Side-chain changes in a nanobody against a RelE/ParE family toxin

The target was a type II toxin-antitoxin system RelE/ParE family toxin from Bacteroidota, or possibly one domain of it: MDDLIEVKWTERSLSNAQDIKEYIRVKFTKKEVRKFENLLKQFETTVSNFPTLYPESENQKPLRRAVIHKHTTVYYIFKENAVTVIAMKDNRKLKPKG

The starting binder was this nanobody: QVQLQESGGGLVQPGGSLRLSCAASGFTSRISTMYWVRQAPGEGREWVSVIMWRSGSTYYADSVKGRFTIARDNVKNTLYLLMDSLKSDDTAVYYCAAAEHIYLETENFDHWGQGTQVTVSS

The site combined a strand around target residues E6 to W9 with helical surfaces from E11 to S48, where hydrophobic L14, A17 and L40 lay among charged residues such as K21, R25, E37 and E44. Numbering runs sequentially along each chain and follows no antibody scheme. All structures and binding outcomes here were computed, and none was measured.

The first variant was S57→I/N108→Y. In the binder's CDR2 loop, S57 grazed target K8 and W9, while N108 in CDR3 grazed target E37. Predicted affinity increased, and this became the running best. I57 now rested against target T10, and Y108 against R34 and E37, although binder L104 lost contact with target Q18. The larger side chains probably filled loosely occupied space, but their contributions could not be separated.

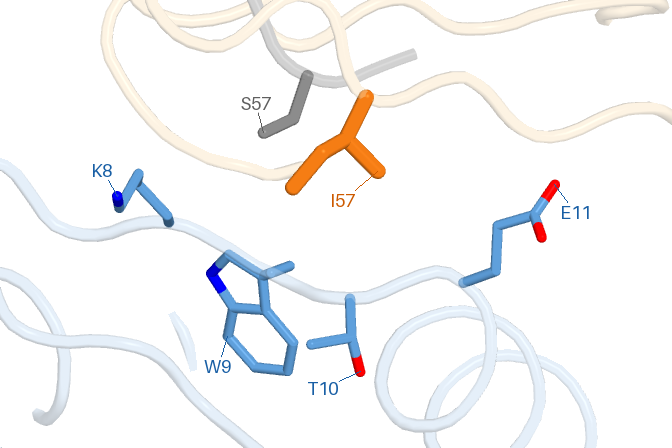
S57→I beside target K8, W9 and T10, with the old side chain gray, the new one orange and target residues blue. Throughout, dashed lines are the polar contacts of just the one model drawn; some don't hold up in repeat predictions, and the text doesn't count them.

Y103→Q/L104→R changed neighbors in CDR3. Y103 lightly touched target E37 and K41, while L104 packed against A17, K21 and L40 and made backbone hydrogen bonds to K21 and E37. Predicted affinity decreased sharply. No reliable binding pose emerged, but arginine's long, charged side chain plausibly suited leucine's partly nonpolar niche poorly.

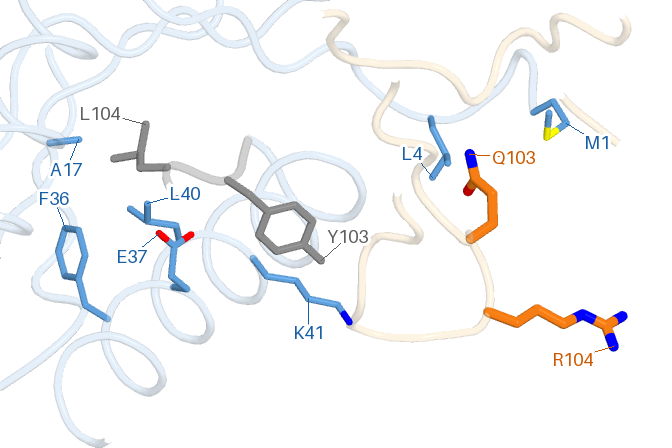
Y103→Q/L104→R overlaid on the earlier pose, near target A17, E37, L40 and K41.

Next, I57→P/L104→R replaced the isoleucine on target T10 and the leucine on A17, K21 and L40. The result was a large decrease in predicted affinity, with no dependable structure. Arginine was again a suspect, though proline could also have distorted CDR2.

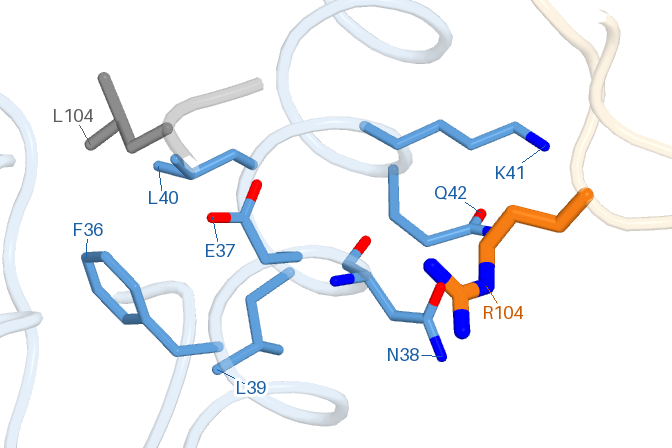
L104→R overlaid on the earlier pose, near target F36, E37 and L40.

I57→S/H101→F restored serine at the contact with target T10 and replaced a CDR3 histidine that lay against K41 and hydrogen-bonded to E44. Predicted affinity decreased steeply, and the binder could not be placed with confidence. Because the starting design had accommodated S57, suspicion fell more on phenylalanine, whose ring cannot make histidine's hydrogen bond.

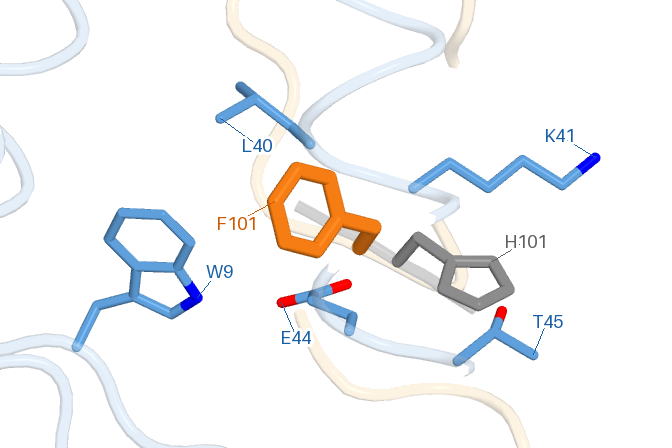
H101→F overlaid on the earlier pose, near target K41 and E44.

In S55→F/I102→F, the old CDR2 serine touched target K8. I102 in CDR3 nestled against target W9, L14 and E44, with a backbone hydrogen bond to E44. A large decrease in predicted affinity followed. The new contacts were uncertain, but either ring may have been too bulky for its position.

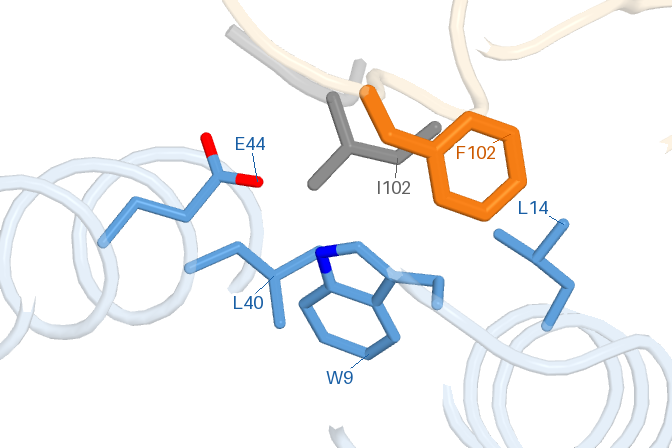
I102→F overlaid on the earlier pose, among target W9, L14, L40 and E44.

S55→R/L104→Q altered the serine beside target K8 and the leucine against A17, K21 and L40. Predicted affinity decreased greatly, leaving no trustworthy pose. Arginine may have been repelled by K8, and polar glutamine may have been a poor substitute for leucine's hydrophobic surface.

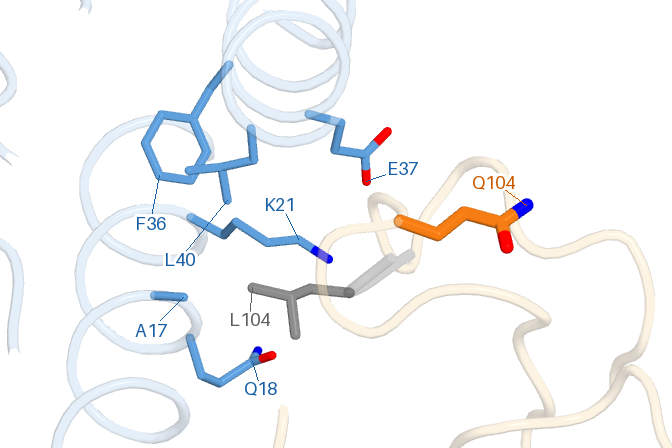
L104→Q with target A17, Q18, K21 and L40.

S29→R/I102→F paired a CDR1 position lacking steady target contact with the isoleucine on target W9, L14 and E44. Predicted affinity decreased heavily, and the pose was unresolved. F102 had now fared badly with two different partners, suggesting that this hydrophobic spot was selective about size and shape.

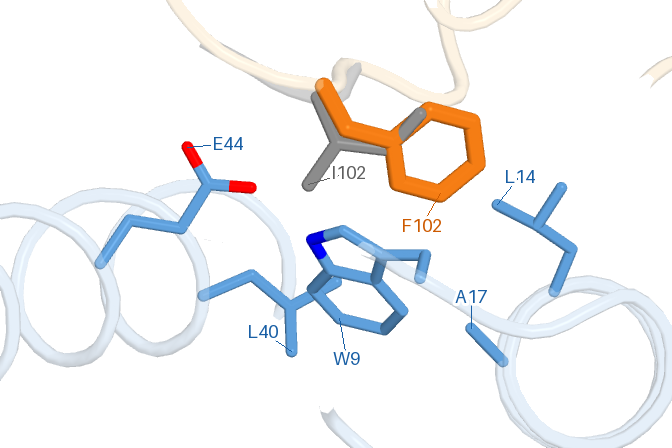
I102→F with target W9, L14, A17, L40 and E44.

Within CDR2, R54→K/T58→N replaced an arginine salt-bridged to target E6 and a threonine that brushed E11. Predicted affinity decreased. K54 still touched E6 but made no salt bridge, while N58 remained marginal at E11. The lost bridge was the likely cause, since lysine keeps arginine's charge but has less reach and fewer ways to hydrogen-bond.

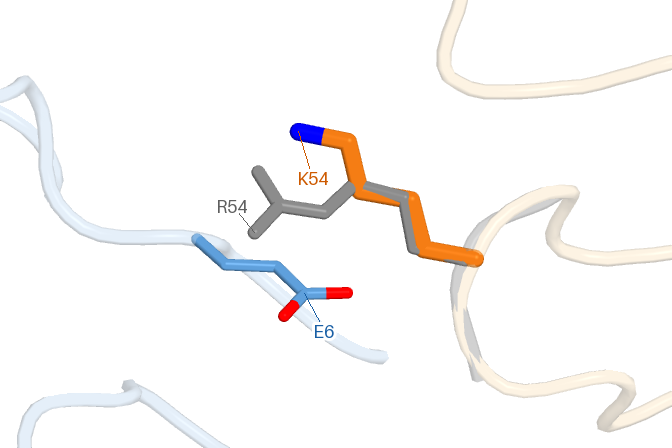
R54→K beside target E6.

Y59→N/E105→K involved both CDR2 and CDR3. Y59 lay on target L14 and S15. E105 formed salt bridges with target K21 and R25, touched V33 and made a backbone hydrogen bond to E37, despite the nearby negative charges of E22 and E37. There was a steep decrease in predicted affinity, with no credible pose. Charge reversal probably turned the salt bridges into repulsion, and asparagine offered less surface to cover L14.

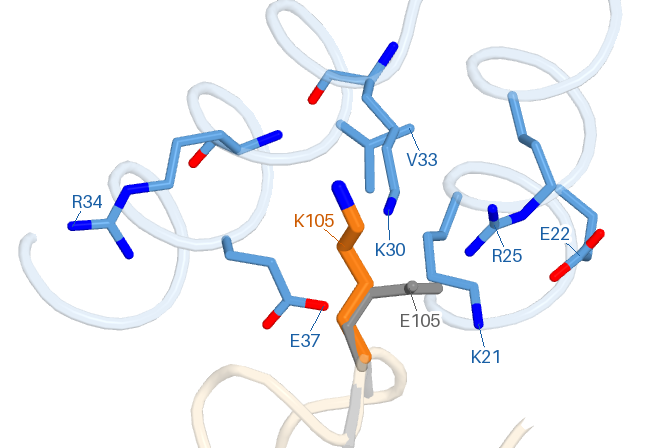
E105→K overlaid on the earlier pose, near target K21, E22, R25 and E37.

R30→I/M52→V changed a CDR1 arginine with no persistent target contact and a CDR2 methionine resting on target W9. Predicted affinity decreased sharply. No reliable structure showed why, but valine may have been too short to reach W9, or the CDR1 change may have acted indirectly.

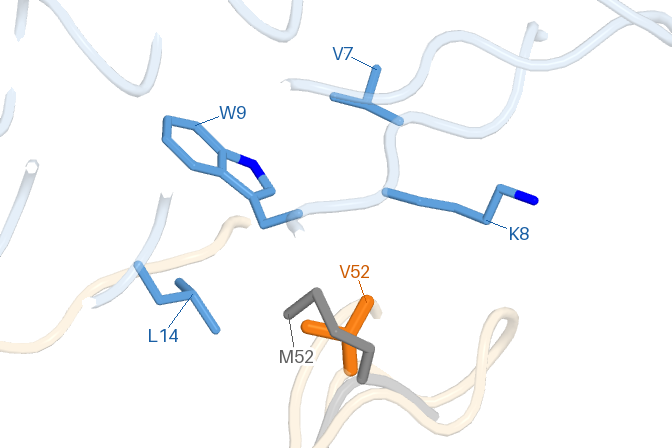
M52→V overlaid on the earlier pose, near target V7, K8, W9 and L14.

With I57→W/L104→Q, the residues replaced were again those on target T10 and on A17, K21 and L40. Predicted affinity showed a large decrease, and the binder's placement was uncertain. This was consistent with a need for leucine at 104, although tryptophan's bulk could have contributed.

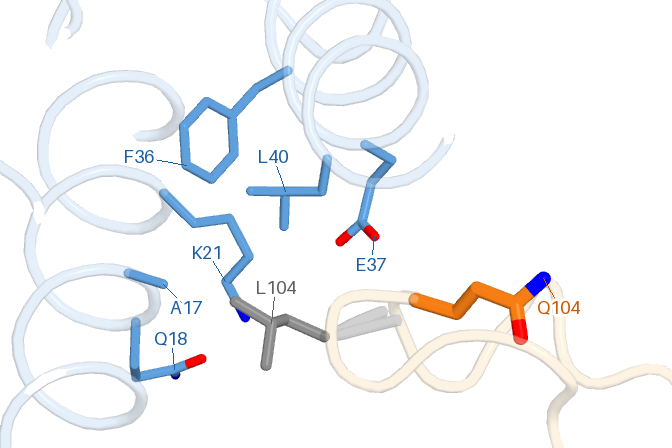
L104→Q overlaid on the earlier pose, near target A17, Q18, K21 and L40.

M52→Q/I57→V altered the CDR2 residues lying against target W9 and T10, respectively. Predicted affinity increased, and both changes entered the running best. Q52 kept the packing on W9 and added a hydrogen bond to its backbone, while V57 still touched T10. Binder Y59 and L104 both gained contact with target Q18, and L104 lost L40. Glutamine offers roughly methionine's length with a polar tip, so the new bond was a plausible reason, though neither change was tested alone.

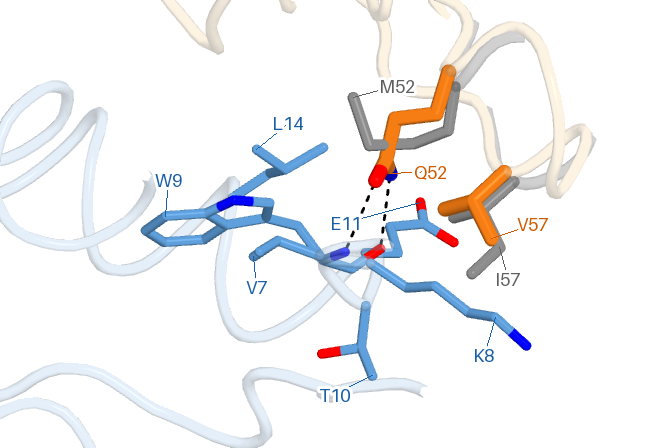
M52→Q/I57→V beside target K8, W9 and T10.

In CDR3, L104→I/Y108→F replaced the leucine now on target A17, Q18 and K21 and the tyrosine on R34 and E37. Predicted affinity decreased greatly. Both new residues kept those packing partners, but position 104 lost its backbone hydrogen bond to K21. Elsewhere, binder Y59 traded target Q18 for E11, and binder K65 and E107 gained salt bridges to target E11 and R34, respectively. Isoleucine's branching next to the backbone may have disturbed the loop, but these mixed shifts did not explain so large a loss.

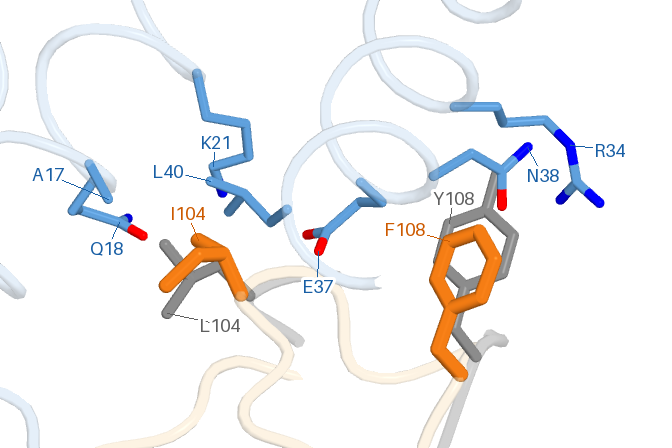
L104→I/Y108→F with target A17, Q18, K21, R34 and E37.

S32→R/V57→I changed a CDR1 serine without steady target contact and returned the valine on target T10 to isoleucine. An increase in predicted affinity made this the running best. R32 only skimmed target L4, I5, V7, E44 and S48. I57 now leaned on target K8, and binder S55 gained a backbone hydrogen bond to target E6. A closer fit along the strand may have helped, but neither change could be credited alone.

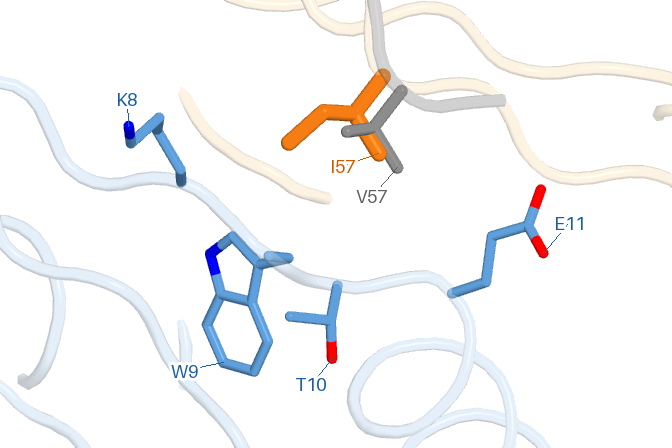
V57→I beside target K8, W9, T10 and E11.

R32→I/Y59→D replaced that lightly engaged arginine and the tyrosine on target L14 and S15. Predicted affinity decreased steeply, with no convincing pose. A small, charged aspartate was probably a poor cover for L14, and losing the arginine may also have mattered.

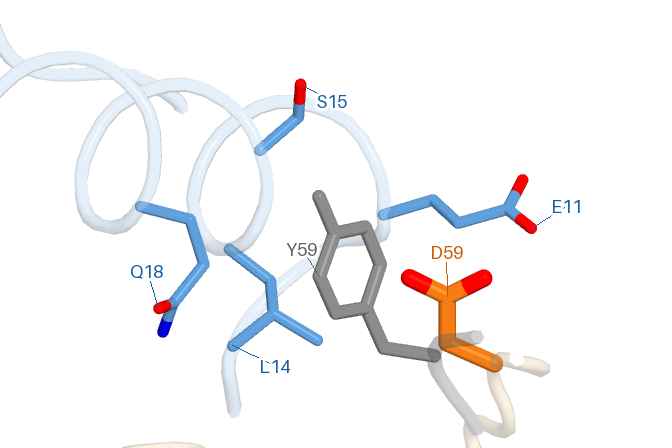
Y59→D with target E11, L14, S15 and Q18.

Y59→L/E105→Y exchanged the same tyrosine on target L14 and S15, along with the glutamate bridging K21 and R25. The decrease in predicted affinity was large, and the contacts could not be assigned. Neutral tyrosine cannot form those salt bridges, a likely cost, and leucine may not have matched the broad ring at 59.

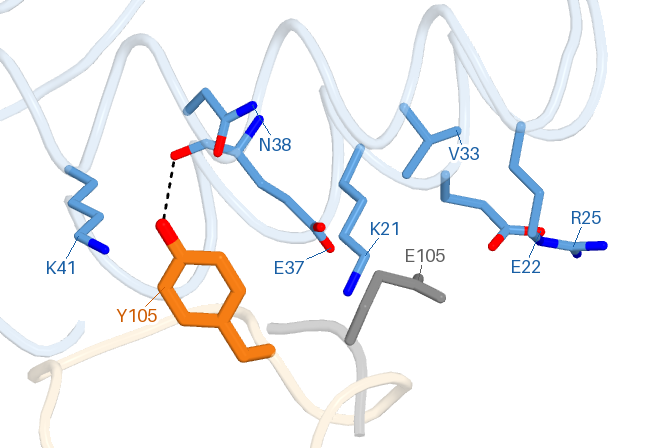
E105→Y with target K21, R25, V33 and E37.

The best design overall carried S32→R/M52→Q/S57→I/N108→Y, with a confidently modelled interface and much higher predicted affinity than the start: QVQLQESGGGLVQPGGSLRLSCAASGFTSRIRTMYWVRQAPGEGREWVSVIQWRSGITYYADSVKGRFTIARDNVKNTLYLLMDSLKSDDTAVYYCAAAEHIYLETEYFDHWGQGTQVTVSS

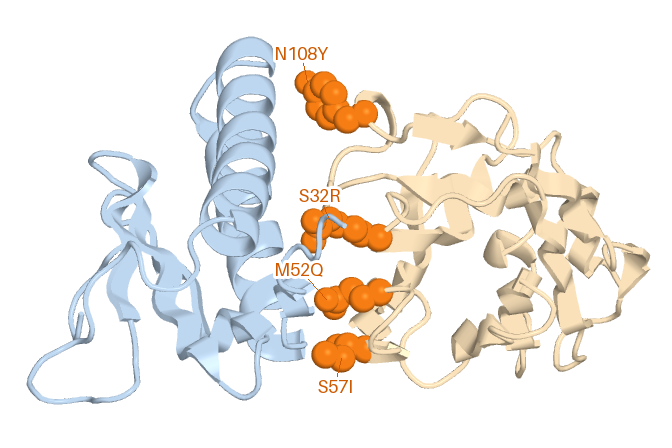
The final complex, with the target pale blue, the binder pale orange and side chains that differ from the start as orange spheres.

Against this target, the predictions favored a closely fitted CDR3: H101 hydrogen-bonding to target E44, a compact hydrophobic I102 against W9 and L14, leucine at 104 against A17 and K21, and an acidic E105 pairing with K21 and R25. Tyrosine at 108 added packing on target R34 and E37. In CDR2, they favored a long, polar Q52 reaching the backbone of target W9, arginine at 54 near E6, a branched hydrophobic residue at 57 and tyrosine at 59 over L14.

The changes to avoid, with the caution that all were tried in pairs, were phenylalanine at binder positions 101 or 102, shorter side chains at 52, 54 or 59, loss of the negative charge at 105, and replacement of L104 by arginine, glutamine or even isoleucine.